# Shaping a nanobody against a 4'-phosphopantetheinyl transferase domain

The target is a 4'-phosphopantetheinyl transferase domain-containing protein from Streptosporangiales, and the sequence shown may be one domain of it. Its site spans helices, strands and loops, combining hydrophobic patches with acidic and basic side chains.

Target sequence: MGVRLWRVHLDRPERAGEPGRWHCLSGAERDKAAAFADPLARRRYVAAHAALRHVLGRLCGVPAARLAFGTEESGRPCLLARTPRPDFNLSHSEEWALIAVAAPGSRVGVDVERVRPDLDHREMARRIYQPEEAARVCAAAPDAGLAEYFRLWTAKEAYVKATGAGLAGLRDVLVRPAAATCEQSRAGSAVFRSLPGSPAPVRWLDVAPGYAAALVTTASTPAPRTG

Starting binder, a 122-residue nanobody: DVQLVESGGGLVQAGGSLRLSCAASGFSIDDYDMYWGRQAPGKGREWVSGIIVVFELPAYASSVKGRFTISRDNAKNTLYLQMNNLKPEDTALYYCARGDDGRIFHLDSGYWGQGTQVTVSS

The predicted pose of the binder on its target:
Amino acid sequence: MGVRLWRVHLDRPERAGEPGRWHCLSGAERDKAAAFADPLARRRYVAAHAALRHVLGRLCGVPAARLAFGTEESGRPCLLARTPRPDFNLSHSEEWALIAVAAPGSRVGVDVERVRPDLDHREMARRIYQPEEAARVCAAAPDAGLAEYFRLWTAKEAYVKATGAGLAGLRDVLVRPAAATCEQSRAGSAVFRSLPGSPAPVRWLDVAPGYAAALVTTASTPAPRTG
Amino acid sequence: DVQLVESGGGLVQAGGSLRLSCAASGFSIDDYDMYWGRQAPGKGREWVSGIIVVFELPAYASSVKGRFTISRDNAKNTLYLQMNNLKPEDTALYYCARGDDGRIFHLDSGYWGQGTQVTVSS
Repeated sequence: MGVRLWRVHLDRPERAGEPGRWHCLSGAERDKAAAFADPLARRRYVAAHAALRHVLGRLCGVPAARLAFGTEESGRPCLLARTPRPDFNLSHSEEWALIAVAAPGSRVGVDVERVRPDLDHREMARRIYQPEEAARVCAAAPDAGLAEYFRLWTAKEAYVKATGAGLAGLRDVLVRPAAATCEQSRAGSAVFRSLPGSPAPVRWLDVAPGYAAALVTTASTPAPRTG
Repeated sequence: DVQLVESGGGLVQAGGSLRLSCAASGFSIDDYDMYWGRQAPGKGREWVSGIIVVFELPAYASSVKGRFTISRDNAKNTLYLQMNNLKPEDTALYYCARGDDGRIFHLDSGYWGQGTQVTVSS
């Protein structure tokens, strides 16, 4: 209940009679968009950030173009000059974006990835995941193992975004499904192995065929020490 | 400005080798995920190989594993793709790409070079 989600198709044409996506962006966002060499990636960046501004603008009662964003130490954007302010997170991959917004007092991370069937997921899992996670990936049939690889990846990404731990924390994350049966549960938990505490809830989300996505919520945390 | 310039493509017979280079400017390649992708005529973009910076780990598409080797020279700010035992299906325009800020594992990028053509004849 404390988190609201939007699933956005980035290739959808602009609606007639509404302000153009480009014109609601800040100067800094327009500069970033203009730096993309690939026109499709540029259009998708514009669509994703316009959608974020529209969502937050409606929730905060502020015109989308007037929202002001800052950047946390982790690199994630945050709203400026609002109290209380919602926490939010945006992720997009190919034509799909997810926007998550949490009530004050909670933090949220979201990640969506197009599954890459040409990845050697077993070798990658052995190299980068925790031993029990890698065992689960490697024991599964190829299609199920590939799906599990990306479920783990998106959960770990969402967790480090929610906690603000950044790249340094990614290697330390342990993700467990909630169900003991090894079926693909839609719920699980994440925790830093080196800082054992209450695990954060993980929810795996259905976005579209060929995609993996995860949502993590945490209580507000102090800024982590990250060098 | 971020710029990626690919070179080293050409025409080669099946079984041959080529080494692609990607000279980067405007950023340090050891700070970002770096990728090679390719696009054959009439087909979508295909991810070929990458270096995931946080793990310093090369990764390969299954179609090229064992034949291609990605590497980088940080002093020259240059990414390489050594391609051995080339096949006609490797014919494509090859691009290098840089990952976006704040994204740890992404297979798509907003910064791509113009590409270098590799043509493998039978």

Every structure and every effect on binding described here comes from computation, not experiment. Residues are numbered sequentially along each chain, without an antibody numbering scheme.

At the start, the binder's CDR2 loop sets Phe55 against target Ile128, Trp153, Leu170 and Arg171. In CDR3, Ile104 meets target Trp153, while framework Lys65 forms salt bridges with target Asp120 and Glu123. Each candidate is made from and compared with the baseline, the best design so far. All mutations are in the binder, and because they come in groups, an outcome belongs to the whole group.

## 1. L57Y + L107I + S109E

The predicted result of L57Y + L107I + S109E is a loss in affinity. In the baseline, CDR2 Leu57 lies against target Met124 and Arg127, while CDR3 Leu107 and Ser109 only graze target Arg116 and Ala41, respectively. Tyrosine may be too bulky for position 57, but the candidate cannot be placed reliably, so its contacts are unknown. The starting design remains the baseline.

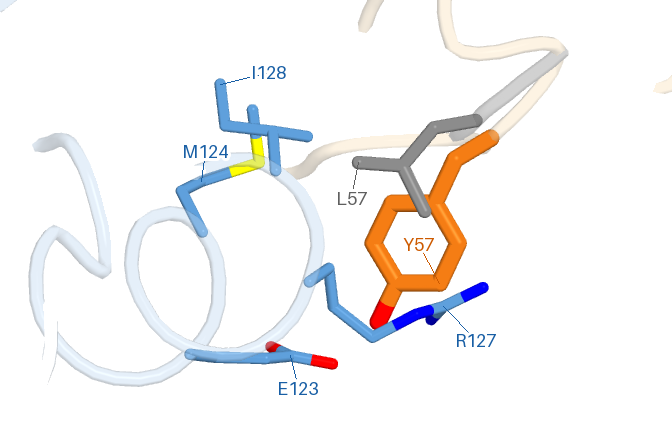
L57Y is overlaid on the earlier pose near target Glu123, Met124, Arg127 and Ile128, with the old side chain gray, the new one orange and target residues blue. Only one of the repeated predictions is pictured each time, with dashes for its possible hydrogen bonds; the text goes by what most predictions agree on, which may be fewer bonds.

## 2. F105S + G110S

The computed verdict on F105S + G110S is an impaired binder. In CDR3, Phe105 rests on target Leu119 and Phe150, and Gly110 skims target Ala35, Phe36 and Ala37. No dependable pose emerges for the candidate, although exchanging an aromatic ring for a small polar serine plausibly gives up hydrophobic packing. Neither mutation is kept.

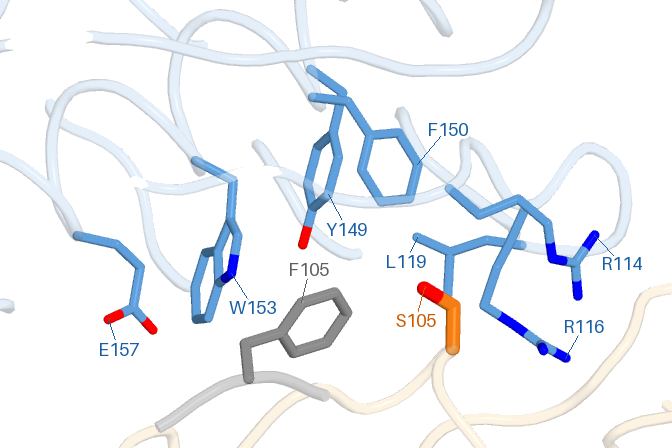
F105S is overlaid on the earlier pose near target Arg116, Leu119, Phe150 and Trp153.

## 3. R103Y + F105N + L107T

With R103Y + F105N + L107T, the binder's predicted affinity falls. These CDR3 mutations remove Arg103, which hydrogen-bonds to the backbone of target His92, along with the Phe105 ring and the peripheral Leu107. The candidate's placement is uncertain, so lost charge and lost packing are only possible explanations. The baseline stands.

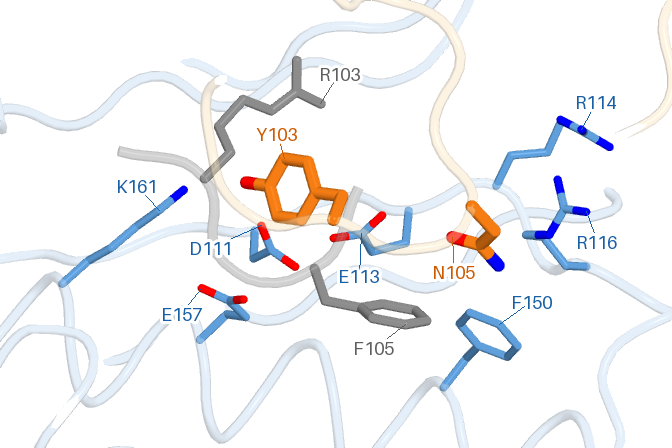
R103Y + F105N is overlaid on the earlier pose near target Asp111, Glu113, Phe150 and Glu157.

## 4. H106R + D108E + G110A

The modelled consequence of H106R + D108E + G110A is strengthened binding. Where CDR3 His106 simply lay against target Glu113, Arg106 forms a salt bridge with it, contacts target Ser93 and hydrogen-bonds to the target backbone at His92 and Val112. Binder Glu108 reaches target Ser93 and the backbone of Glu94, despite that residue's like charge, and Ala110 settles against target Lys32 and Phe36.

The binder's unchanged Arg103 also gains a hydrogen bond to target Ser91 and a salt bridge with target Asp111, though it nears the target's positive Lys161. Arginine seems to suit these strands, which offer both carboxylates and backbone carbonyls. All three mutations enter the baseline.

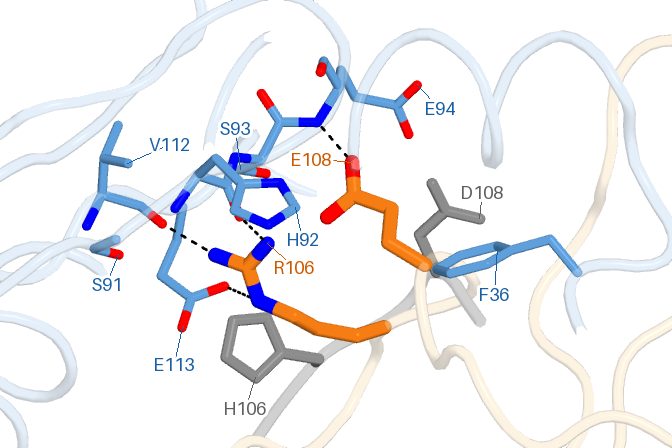
H106R + D108E is shown with target His92, Ser93, Glu94, Val112 and Glu113.

## 5. P58T + S109E

The P58T + S109E candidate's predicted affinity increases. CDR2 Thr58, like the proline before it, only brushes target Arg127. CDR3 Glu109 keeps serine's faint contact with target Phe36 and adds one with His92. A backbone hydrogen bond to target Arg171 passes from binder Val54 to Phe55, while binder Ala59 and Glu108 lose their packing against target Met124 and Ser93, respectively. These contacts do not readily explain the gain. Both mutations are carried forward.

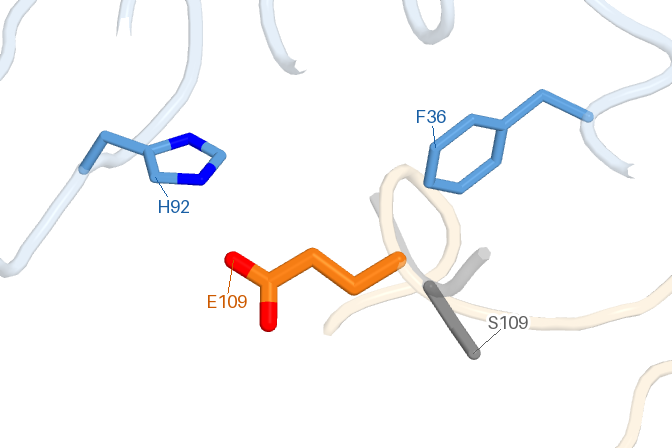
S109E is shown with target Phe36 and His92.

## 6. R103E + Y111N

The expected result of R103E + Y111N is a loss in affinity. In this baseline, CDR3 Arg103 forms a salt bridge with target Glu157, whereas Glu103 puts a negative charge beside it, which probably causes repulsion. Binder Asn111 retains little of tyrosine's contact with target Ala35, and framework Trp112 loses its packing against target Ala37. Both mutations are discarded.

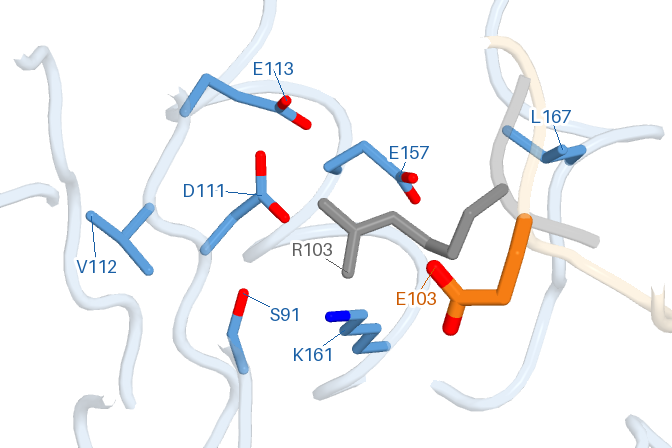
R103E is shown with target Asp111, Glu113, Glu157 and Lys161.

## 7. I52R + T58D

For I52R + T58D, the computed verdict is a severely impaired binder. CDR2 Ile52 and Thr58 make only marginal contact with target Met124 and Arg127, respectively, and the candidate has no trustworthy pose. Such light contacts cannot explain so large a loss, though the new charges might disturb the loop itself. The baseline is unchanged.

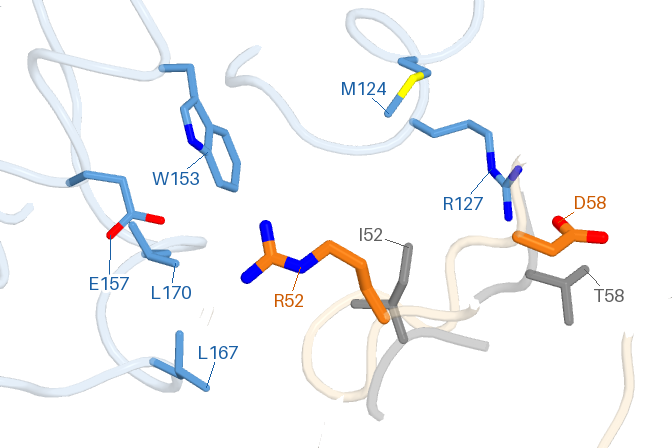
I52R + T58D is shown with target Met124, Arg127, Trp153 and Glu157.

## 8. D100L + I104P

When D100L + I104P modifies the binder, its predicted affinity rises. CDR3 Asp100 had no stable partner on the target, but Leu100 lies against target Ala35 and Phe36. Pro104 keeps isoleucine's contact with target Trp153 and adds Leu167. Binder Asp101 gains a salt bridge with target Lys32, while framework Arg45 loses one with target Asp38. Broader hydrophobic contact, perhaps with a loop stiffened by proline, may account for the gain. Both mutations join the baseline.

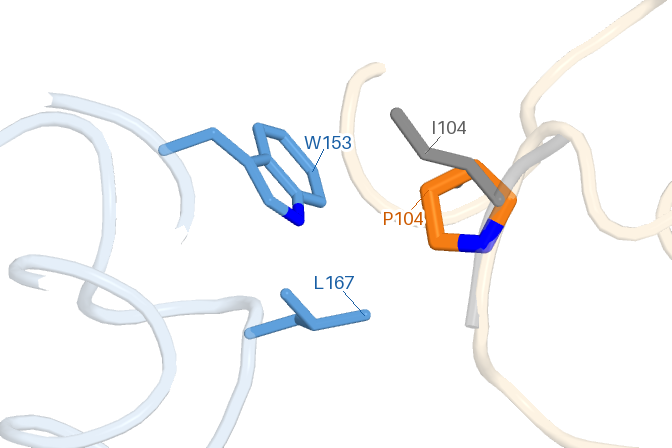
I104P is shown with target Trp153 and Leu167.

## 9. F55G + T58N + R103H

The predicted consequence of F55G + T58N + R103H is weakened binding. In CDR2, Gly55 makes a backbone hydrogen bond to target Arg127 but lacks the ring that covered target Ile128, Trp153 and Leu170. Asn58 loses threonine's backbone hydrogen bond to target Arg127.

The pose shifts, and binder Val54 takes over part of the vacated patch. CDR3 His103 makes new contacts, including a hydrogen bond to target Tyr149, but these changes apparently cannot offset losing both the ring and arginine's salt bridges with target Asp111 and Glu113. The baseline is retained.

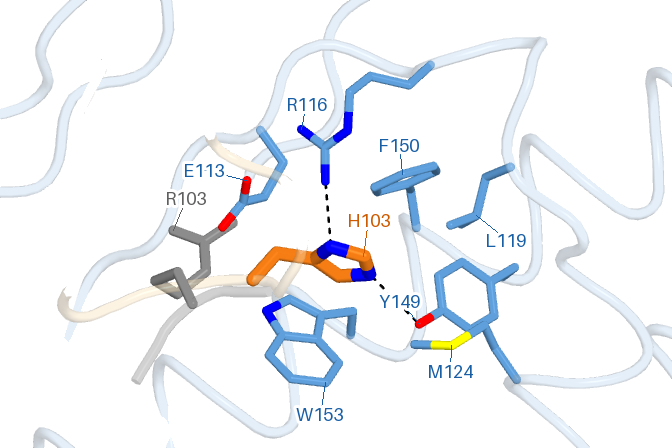
R103H is shown near target Glu113, Tyr149, Phe150 and Trp153, with the old binder overlaid on the new pose.

## 10. L57Y + P104I

The L57Y + P104I candidate's computed affinity decreases. CDR2 Tyr57 preserves leucine's packing against target Met124 and Arg127 and adds a hydrogen bond to target Glu123, but binder Thr58 loses its backbone bond to target Arg127. Restoring CDR3 Ile104 gives up proline's contact with target Leu167, which binder Phe55 now touches. An added hydrogen bond thus need not mean a better design. Neither mutation is kept.

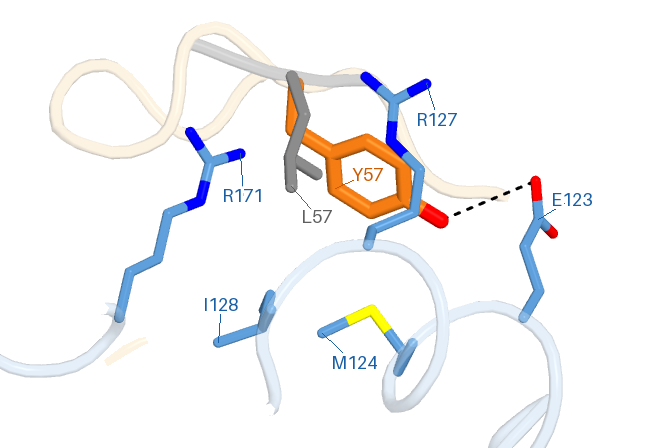
L57Y is shown with target Glu123, Met124 and Arg127.

## 11. D101E + G102V + E108D

The prediction for D101E + G102V + E108D is a large loss in affinity. In CDR3, Glu101 preserves the salt bridge with target Lys32, Val102 meets target Leu167 more fully than glycine did, and Asp108 no longer sits close to target Glu94. These changes look harmless, yet binder Leu100 and Glu109 lose packing against target Ala35 and Phe36, respectively. The loop may be distorted, though the contacts leave the size of the loss unexplained. The baseline stands.

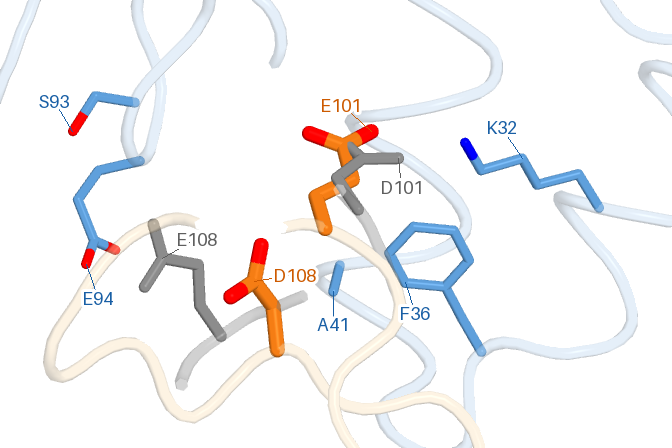
D101E + E108D is shown with target Lys32, Phe36, Ala41 and Glu94.

## 12. L57I + G99A + G102D

The modelled verdict on L57I + G99A + G102D is an improved binder. CDR2 Ile57 contacts target Met124 and Arg127 just as leucine did. In CDR3, position 99 still has no stable target contact, and Asp102, like glycine, only grazes target Leu167. The contacts offer no explanation, although replacing two glycines with these particular residues might steady the loop in a suitable shape. All three mutations are carried forward.

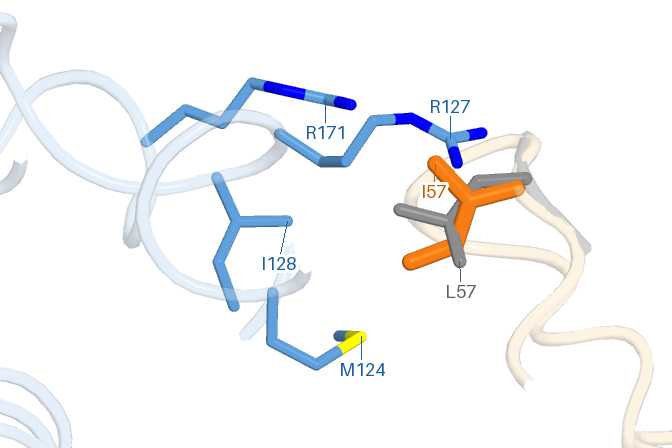
L57I is shown with target Met124, Arg127, Ile128 and Arg171.

## 13. I57E + R103I

With I57E + R103I, predicted affinity falls steeply. Glutamate puts a charge where CDR2 Ile57 lay against target Met124 and Arg127. In CDR3, isoleucine cannot reproduce the salt bridges from Arg103 to target Asp111 and Glu113, or its hydrogen bond to the backbone of target Val112. Either mismatch could matter, but there is no reliable pose to inspect. Both mutations are dropped.

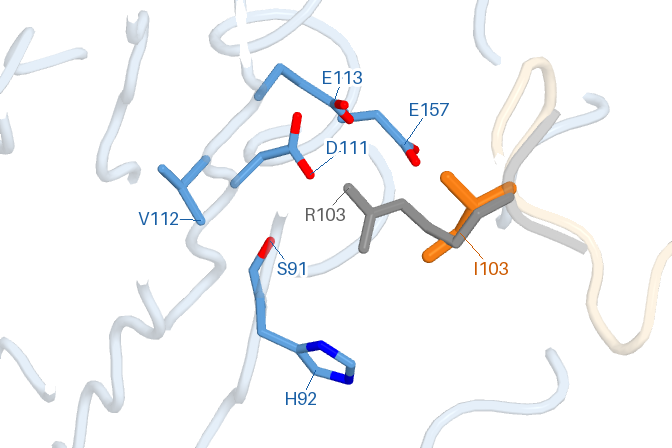
R103I is shown with target Asp111, Val112, Glu113 and Glu157.

## 14. L100Q + P104W + E109L

The expected consequence of L100Q + P104W + E109L is greatly weakened binding. In the baseline's CDR3, Leu100 and Glu109 both lean on target Phe36, while Pro104 fits against target Trp153 and Leu167. The candidate cannot be positioned with confidence. Tryptophan may be too large for the proline's place, and glutamine too polar for the leucine's. The baseline is unchanged.

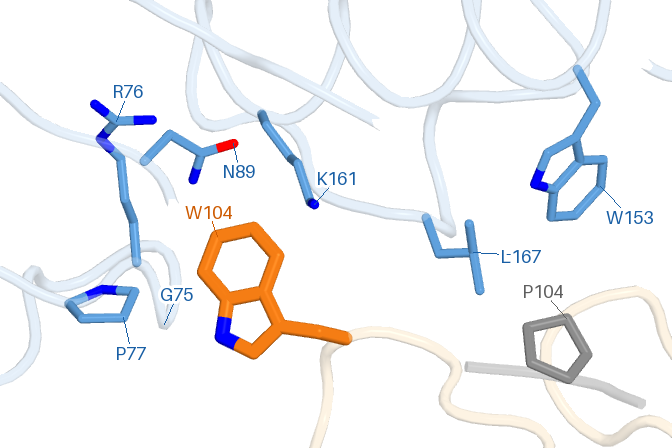
P104W is overlaid on the earlier pose near target Trp153, Lys161 and Leu167.

## 15. F105H + E108R

The F105H + E108R candidate's predicted affinity decreases sharply. CDR3 Phe105 contacts target Leu119 and Met124 and makes a backbone hydrogen bond to target Arg116, whereas the more polar His105 lies against target Glu157. Binder Arg108 loses glutamate's contact with target Ala41 and finds no lasting partner. Binder Arg103 also loses both salt bridges, suggesting that the disturbance spreads along the loop. Neither mutation is kept.

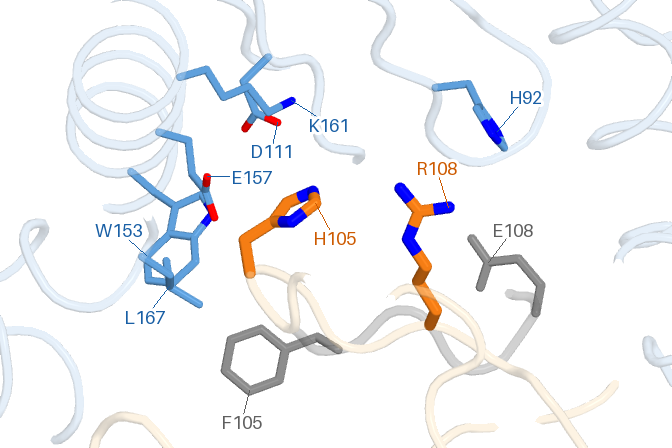
F105H + E108R is shown near target His92, Asp111, Trp153 and Glu157, with the old binder overlaid on the new pose.

## 16. L100R + P104V + F105M

The computed result of L100R + P104V + F105M is a large loss in affinity. In CDR3, Arg100 gives up leucine's packing against target Ala35 and Phe36, Val104 keeps target Trp153 but loses Leu167, and Met105 scarcely reaches target Leu119. Thinning three hydrophobic contacts at once is a likely cause. The baseline is retained.

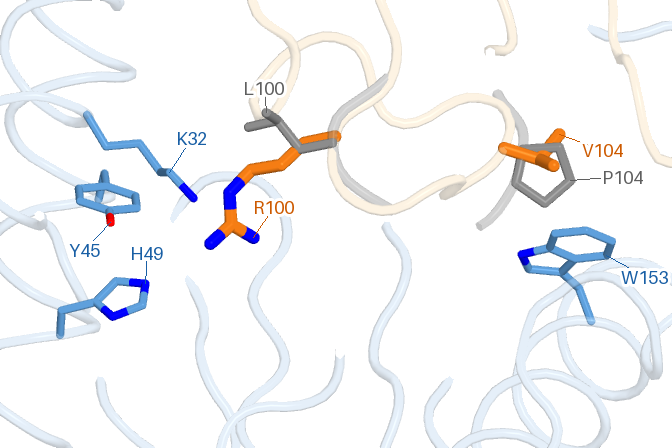
L100R + P104V is shown near target Lys32, Tyr45, His49 and Trp153, with the old binder overlaid on the new pose.

## The resulting design

Candidate 12 is the best design overall, carrying L57I + P58T + G99A + D100L + G102D + I104P + H106R + D108E + S109E + G110A. It is predicted to bind far better than the starting nanobody, and its interface is modelled with moderate confidence.

Final sequence: DVQLVESGGGLVQAGGSLRLSCAASGFSIDDYDMYWGRQAPGKGREWVSGIIVVFEITAYASSVKGRFTISRDNAKNTLYLQMNNLKPEDTALYYCARALDDRPFRLEEAYWGQGTQVTVSS

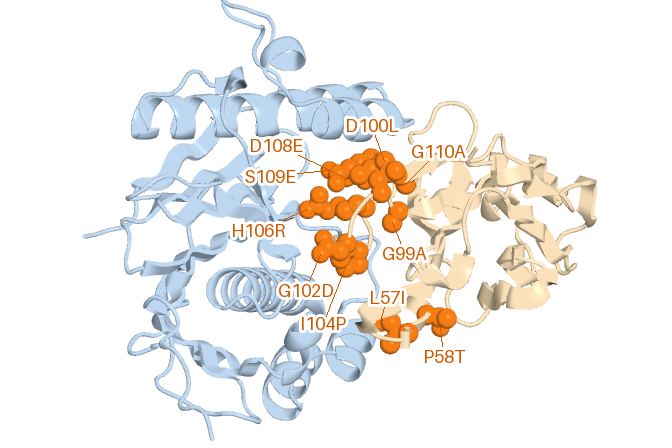
The whole final complex is shown with the target pale blue, the binder pale orange and side chains that differ from the start as orange spheres.

## What this target wants from a binder

No mutation is tested alone, so preferences at single positions are inferences. The predictions favor arginines at binder positions 103 and 106, facing the target's acidic Asp111 and Glu113 and the nearby backbone.

Around these charges, they favor hydrophobic side chains of suitable size. In CDR3, Leu100 covers target Ala35 and Phe36, compact Pro104 meets target Trp153 and Leu167, and aromatic Phe105 lies on target Leu119 and Met124. In CDR2, Phe55 covers target Ile128, Trp153 and Leu170, while an aliphatic residue at 57 suits target Met124 and Arg127. At the edges, binder Glu108 through Trp112 follow the target surface between Ala35 and Ala41, and binder Lys65 pairs with target Asp120 and Glu123.

The predictions argue most consistently against replacing binder Arg103 or Phe105, since every candidate that does so fares worse. They also disfavor candidates with glycine at 55, tyrosine or glutamate at 57, polar or charged residues at 100, or larger residues in place of Pro104. Overall, they favor a binder that keeps its arginines on the acidic strand and its hydrophobic packing intact on either side.